Engineer: The target is the Flavobacteriaceae 8-oxo-dGTP pyrophosphatase MutT, a NUDIX enzyme: MLRLRELENLDIEQKKPKQAAVMAVFYPGLQEETRFVLILRKTYRGVHSNQIGFPGGRVEEHDEDLMQTALRETEEEVGIPRSEVTVLRELTRLYIPPSNFWVQPYMGLMQRTPQLVPQEEEVESVLEIDLDEFMSESCLTTQTLSTSYAKDISVPAFLLSGHVVWGATAMMLSEMKDILKQTL

The starting design is an 89-residue minibinder: MTIKEAFELFKKFFPDASETEEEFIDYLSAPRHPRFYYDFFRENFSREEALLKALSIVLMSFLEEPLDFLTEEIKEKIRKVLKIMKENS

Predicted complex (target, then binder):
């Protein structure tokens, strides 16, 4: 016989907000230029997502906190060892209202050039972005794109290394760019 | 459609997402992530129209997310909201 407390605990778990964490990891490239990574994720066998994101993922049972989620997922997805990343700060949490989901972004620093190893099952490609390219005015542009819902919509987007980045990732990139402008 | 009507429509489909109209507007326009879209539209559109356009673009972007935290059920609700907004624009 289930006790009332056990039933209440089941209800509480169903109301718990869903959480994920992502990370922008900065590091020196081989010519000592500052870079960070984005990833193009696999969604189906043979089908690419048009969305590009930061390394990261959903919280798992053994994560001590969201920072550890971001570090673990970054190591798993792109091969950057969590022990070599210094977490510098948080960005503003991104709320996704339709699913009641929160994404906590972090900025981190690795002080040597990583060996990037894309996770075979989840990552289609790793995109290395030069900080100078990201900080220029020319990467923020208006793009015409078509989605499953609408044709030829005009949106603001980041054009980075030939890739159009919009949506949630662009929202986080916009805040990161503002922060870097104030600091650098 | 007004931003108040858009909030009530959104609340109908996603009752757990936002609790007040003020929080809904703040999400779209305060110095937070969706302001990226709001600021873009604000250059050529009124505050109310920029809010509605930002909402539309943000919702469209969720339809293209490959991650499993947006189920097909949720995406269908987003499509219905977008359709109603378009029909009343």
């Amino acid at each position: 016989m289930l006790r009332l407390r056990e039933l209440e605990n089941l209800d509480i778990e169903q109301k718990k907000p869903k959480q994920a964490a992502v990370m922008a990891v900065f590091y020196p490239g081989l010519q000592e230029e500052t870079r960070f990574v984005l990833i193009l994720r696999k969604t189906y066998r043979g089908v690419h997502s048009n969305q590009i994101g930061f390394p990261g993922g959903r919280v798992e049972e053994h994560d001590e906190d969201l920072m550890q989620t971001a570090l673990r997922e970054t190591e798993e997805e792109v091969g950057i060892p969590r022990s070599e990343v210094t977490v510098l700060r948080e960005l503003t949490r991104l709320y996704i209202p339709p699913s009641n989901f929160w994404v906590q972004p972090y900025m981190g620093l690795m002080q040597r050039t990583p060996q990037l190893v894309p996770q075979e099952e989840e990552v289609e490609s790793v995109l290395e972005i030069d900080l100078d390219e990201f900080m220029s005015e020319s990467c923020l542009t208006t793009q015409t794109l078509s989605t499953s819902y609408a044709k030829d919509i005009s949106v603001p987007a980041f054009l980075l290394s030939g890739h159009v980045v919009w949506g949630a990732t662009a929202m986080m990139l916009s805040e990161m760019k503002d922060i870097l402008k104030q600091t650098l | 459609m007004t931003i108040k009507e858009a909030f009530e429509l959104f609340k109908k489909f996603f009752p757990d997402a936002s609790e007040t109209e003020e929080e809904f507007i703040d999400y779209l326009s305060a110095p937070r992530h969706p302001r990226f879209y709001y600021d873009f539209f604000r250059e050529n559109f009124s505050r109310e129209e920029a809010l509605l356009k930002a909402l539309s673009i943000v919702l469209m972007s969720f339809l293209e997310e490959p991650l499993d935290f947006l189920t097909e059920e949720i995406k269908e609700k987003i499509r219905k909201v977008l359709k109603i907004m378009k029909e009343n624009s």

Where does it sit?

Analyst: Binder helix 3 lies against the target's Pro156 and Met171, helix 4 reaches the target's Tyr149 and Trp166, and several nonpolar side chains surround the target's Pro97 and Pro98. All structures and binding effects here are computed, not measured.

Engineer: In the first round, does the binder mutation Glu64→Tyr leave binding unaffected?

Analyst: Yes, predicted binding is essentially unaffected. This helix 4 position gives up hydrogen bonding to the target's Ser148 but still rests against Gln51 and Trp166. The start remains the working design.

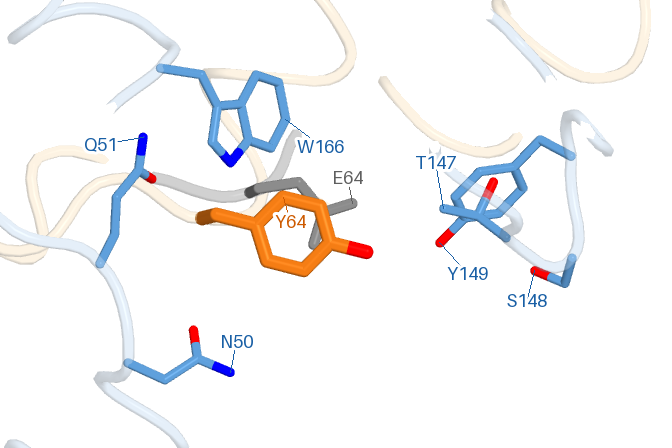
Glu64→Tyr, with the old side chain gray, the new one orange, and target residues including Gln51, Ser148 and Trp166 blue. The close-ups each come from a single predicted structure, whose polar contacts are dashed; the description keeps to bonds found in a majority of the models.

Engineer: Does Phe14→Tyr reduce binding?

Analyst: Yes, it is predicted to. Either ring at this loop position meets the target's Pro98, but binder Phe10 loses its contact with that proline. The added hydroxyl may unsettle a nonpolar cluster.

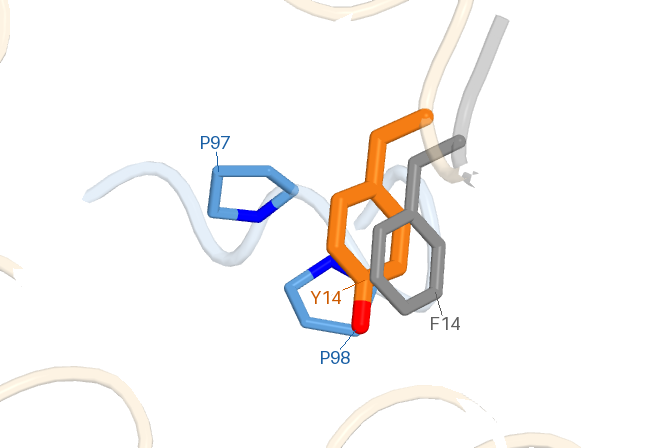
Phe14→Tyr beside target Pro97 and Pro98.

Engineer: Should Ser61→Leu be considered a gain-of-binding variant?

Analyst: No, it loses binding in the model. Leucine keeps the target's Trp166 and adds Gly167, while binder Glu64 and Pro66 lose contacts. Extra bulk on helix 4 may keep its neighbours from seating well.

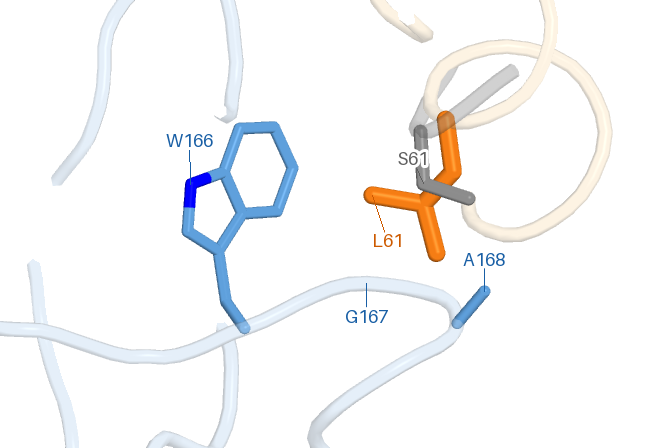
Ser61→Leu with target Trp166, Gly167 and Ala168.

Engineer: Is it true that Phe36→Thr would leave binding unaffected?

Analyst: No, binding is expected to drop. From helix 3, phenylalanine covers a largely hydrophobic target patch including Leu140, Pro156, Phe158 and Met171. The small, polar threonine only grazes the target's Met171 and Ser174, probably leaving that patch unfilled.

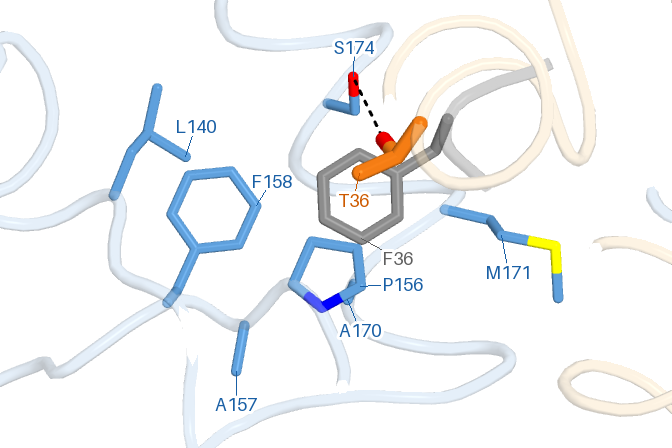
Phe36→Thr among target Leu140, Pro156, Phe158 and Met171.

Engineer: Does Ile74→Val weaken binding?

Analyst: No, predicted binding holds. The shorter helix 5 side chain lets go of the target's Ser99 but stays on Pro98, which appears to be enough.

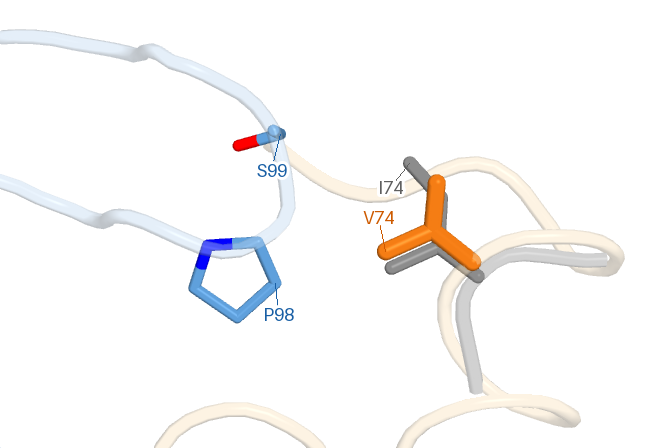
Ile74→Val next to target Pro98 and Ser99.

Engineer: Should Ile57→Ala count as a gain?

Analyst: Yes, it gains predicted binding and enters the working design. Isoleucine on helix 4 lies against the target's Val155 and Trp166, which alanine hardly reaches. However, binder Tyr37 and Phe40 now meet the target's Val155, and binder Phe41 meets its Ile153. Removing bulk seems to let helix 3 settle against this strand.

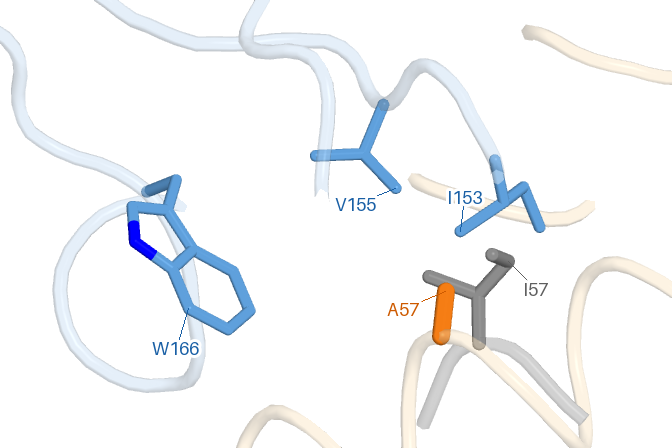
Ile57→Ala with target Ile153, Val155 and Trp166.

Engineer: With Ala57 in place, is binding indifferent to Ile78→Val?

Analyst: Yes, modelled binding is about the same. Both side chains reach the target's Pro98 from helix 5, so the extra carbon looks dispensable. Like other neutral mutations, it is not carried forward.

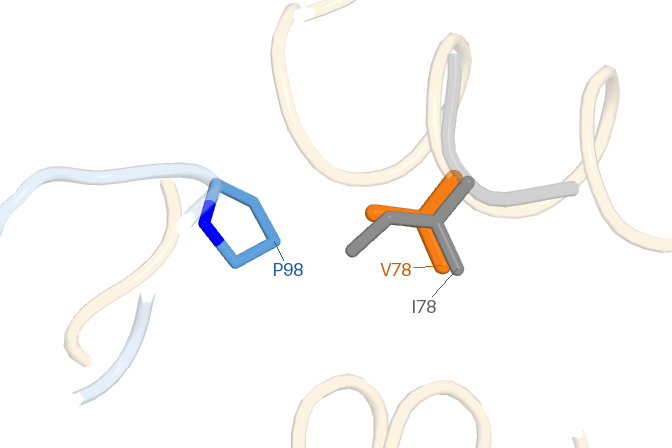
Ile78→Val beside target Pro98.

Engineer: Does Met60→Gln reduce binding?

Analyst: No, it holds in the prediction. Glutamine on helix 4 keeps the target's Leu145 and loses Ala150. Binder Lys86 gains a hydrogen bond to the target's Ser148 backbone, which may compensate.

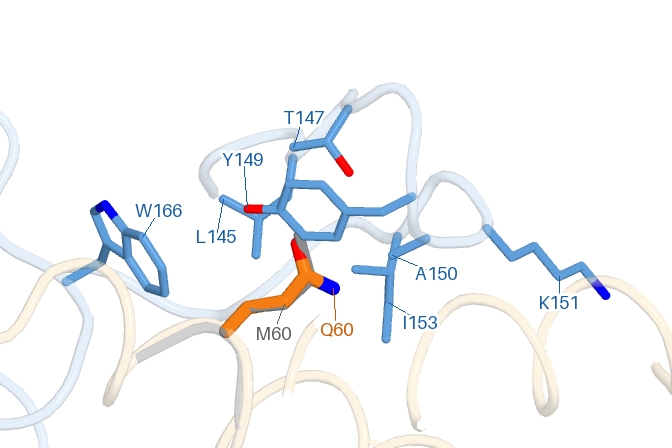
Met60→Gln near target Leu145, Thr147 and Ala150.

Engineer: Is Asp26→Ile a gain-of-binding variant?

Analyst: No, the computed effect is neutral. Aspartate on helix 2 has no stable partner on the target, and isoleucine merely brushes the target's Glu8, suggesting a peripheral position.

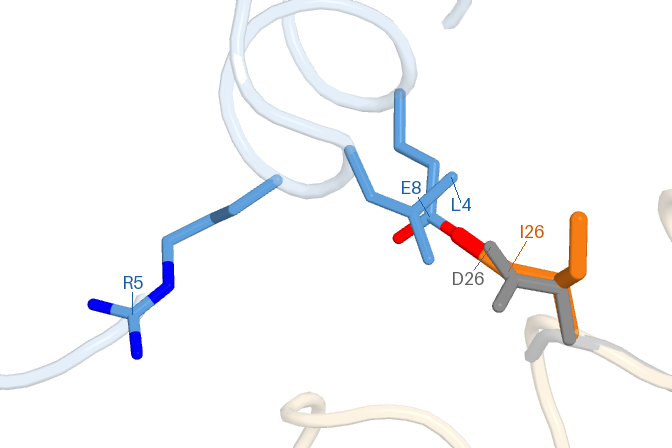
Asp26→Ile with target Leu4, Arg5 and Glu8.

Engineer: Would Ala17→Val leave binding as it is?

Analyst: Yes, essentially, as modelled. The loop alanine sits against the target's Pro97, while valine, though larger, only skims it. The added bulk apparently finds nothing useful to fill.

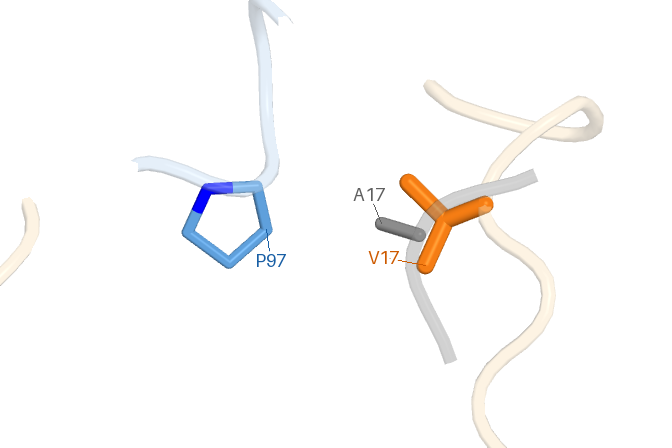
Ala17→Val next to target Pro97.

Engineer: Does Phe69→Leu lower binding?

Analyst: No, it raises predicted binding and joins Ala57 in the working design. This loop residue keeps the target's Ala20 and Phe101, trades Ile96 and Val103 for Arg58, and hydrogen-bonds through its backbone to the target's Ser99. A smaller hydrophobic side chain may let the loop adopt a better-fitting position.

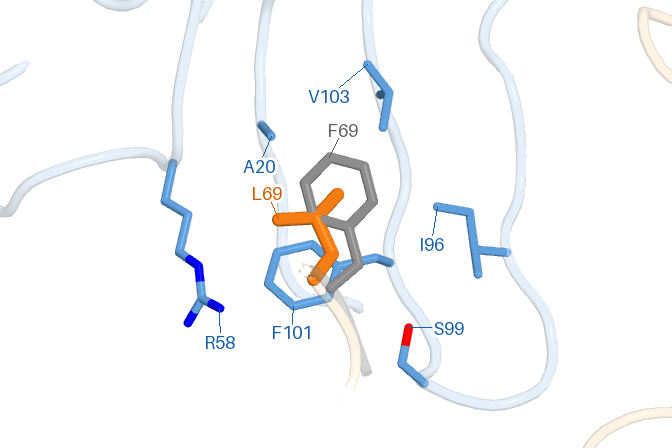
Phe69→Leu among target Ala20, Arg58, Ser99 and Phe101.

Engineer: Should Leu63→Glu be considered a gain?

Analyst: No, predicted binding falls sharply. Leucine on helix 4 leans on the target's Tyr149. Glutamate instead forms a salt bridge with the target's Arg3, and the binder shifts its pose. A charge probably suits the aromatic surface poorly, and the new ion pair does not make up for it.

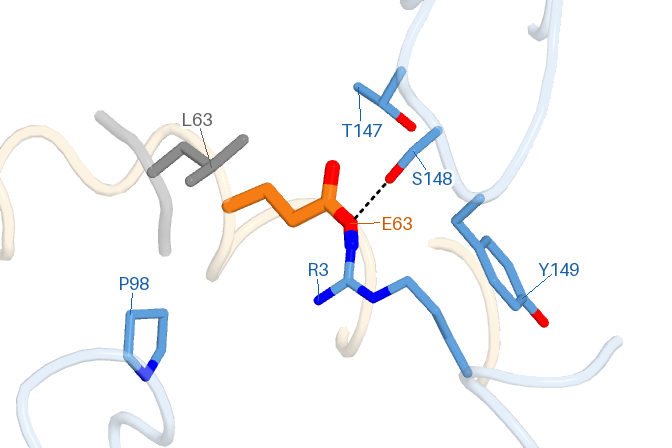
Leu63→Glu with target Arg3 and Tyr149.

Engineer: Is it true that Leu63→Met would leave binding unaffected?

Analyst: Yes, little change is expected. Methionine makes only glancing contact with the target's Tyr149, which suggests that glutamate's penalty owes more to charge than to looser packing.

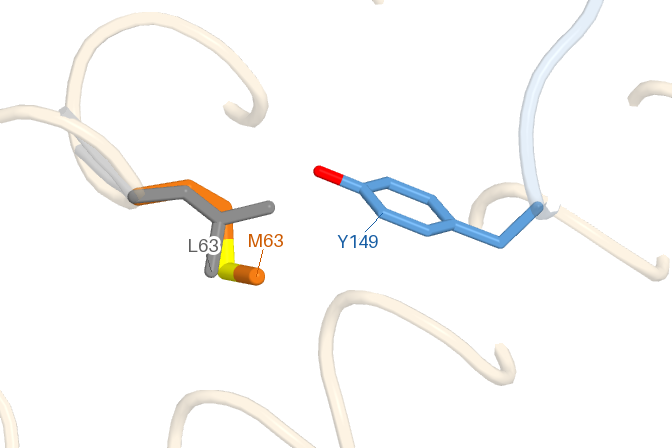
Leu63→Met beside target Tyr149.

Engineer: Does Glu64→Asn reduce binding?

Analyst: No, modelled binding holds. In the working design, glutamate hydrogen-bonds to the target's Ser49. Asparagine drops that bond but stays against the target's Trp166. As in the tyrosine round, hydrogen bonding here seems optional.

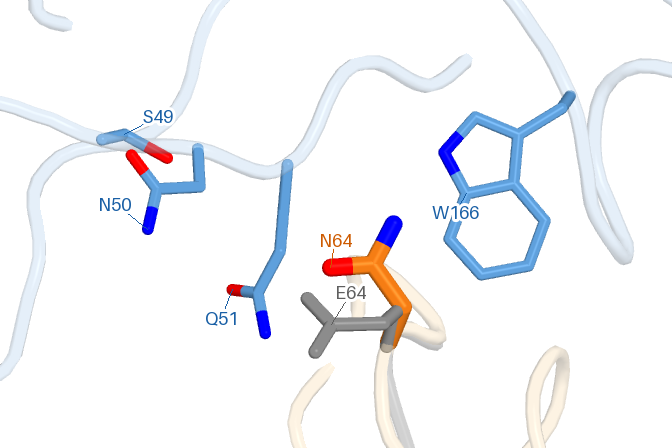
Glu64→Asn near target Ser49, Gln51 and Trp166.

Engineer: Does Pro31→Tyr qualify as a gain-of-binding variant?

Analyst: Yes, it gains binding in the prediction and is added to the working design. The loop proline makes no lasting target contact. Tyrosine lies against the target's Ile12 and Tyr95 and hydrogen-bonds to its Arg93 backbone. This wider interface plausibly outweighs the hydrogen bond that binder His33 loses to the target's Glu175.

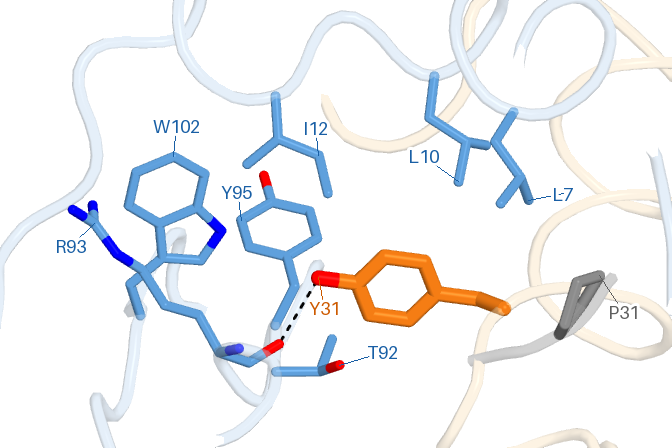
Pro31→Tyr, with the old binder laid onto the new pose, near target Ile12, Arg93 and Tyr95.

Engineer: On that background, would Leu63→Ile leave binding unchanged?

Analyst: Yes, predicted binding stays level. Isoleucine preserves the nonpolar contact with the target's Tyr149. Binder Tyr31 exchanges the target's Ile12 and Tyr95 for Thr92, so its benefit may not depend on those particular partners.

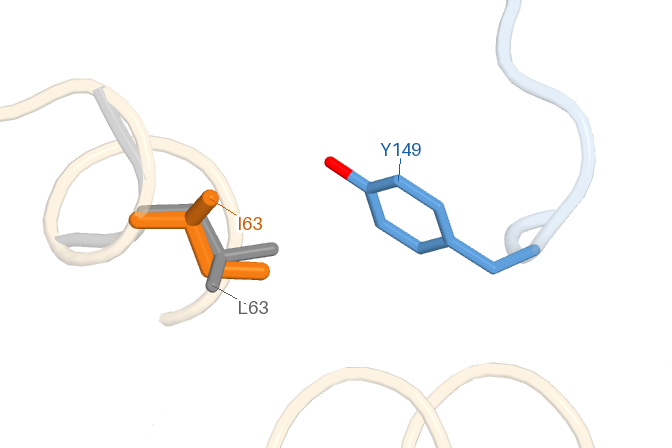
Leu63→Ile next to target Tyr149.

Engineer: Does Phe41→Ile weaken binding?

Analyst: No, computed binding holds. The helix 3 ring rests on the target's Ile153, which isoleucine scarcely reaches. Binder Ala57 picks up contact with that residue, perhaps offsetting the loss.

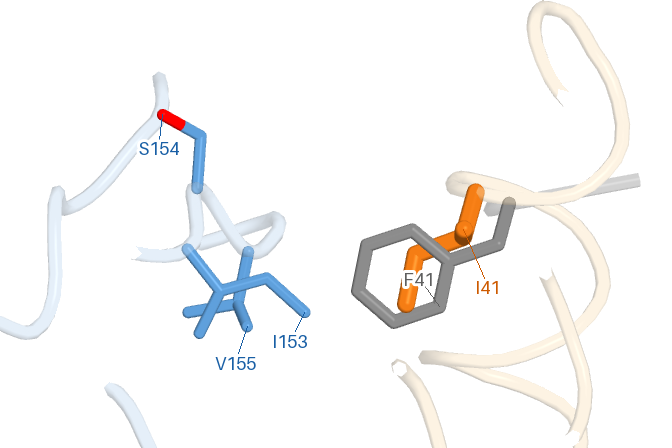
Phe41→Ile with target Ile153, Ser154 and Val155.

Engineer: Should His33→Lys count as a gain?

Analyst: No, it is predicted to be neutral. Lysine on helix 3 retains histidine's hydrogen bond to the target's Thr92 backbone and its packing against Leu94, Met171 and Met172. It adds a salt bridge to the target's Glu175, but the contacts do not explain why this brings no benefit.

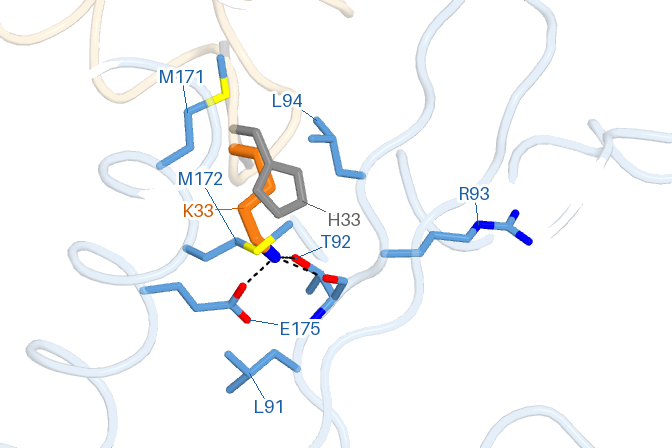
His33→Lys among target Thr92, Leu94, Met171 and Glu175.

Engineer: Which design ranks highest overall?

Analyst: The one combining Ile57→Ala, Phe69→Leu and Pro31→Tyr, which has a confidently modelled interface and far better predicted binding than the start: MTIKEAFELFKKFFPDASETEEEFIDYLSAYRHPRFYYDFFRENFSREEALLKALSAVLMSFLEEPLDLLTEEIKEKIRKVLKIMKENS

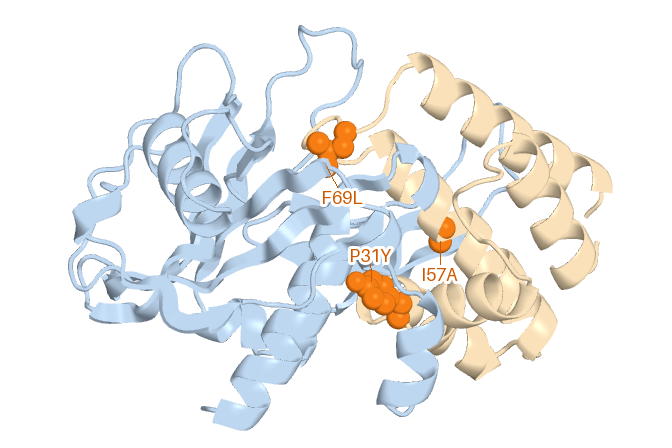
The whole final complex, with the target pale blue, the binder pale orange, and binder Tyr31, Ala57 and Leu69 as orange spheres.

Engineer: What does this target want from a binder?

Analyst: The predictions favor a large hydrophobic side chain at binder position 36, over the target's Pro156 and Met171, and phenylalanine over tyrosine at 14, beside the target's Pro98. They favor small residues at binder positions 57 and 61, near the target's Trp166, leucine at 69 against the target's Ala20 and Phe101, and tyrosine at 31, within reach of the target's Arg93 backbone. Binder position 63 does best with a nonpolar residue facing the target's Tyr149.

Binder positions 17, 26, 33, 41, 60, 64, 74 and 78 tolerate the substitutions tried, and an added salt bridge is no guarantee of better predicted binding. The changes to avoid are a small polar residue at 36, a ring hydroxyl at 14, bulk at 57 or 61 and, above all, a negative charge at 63.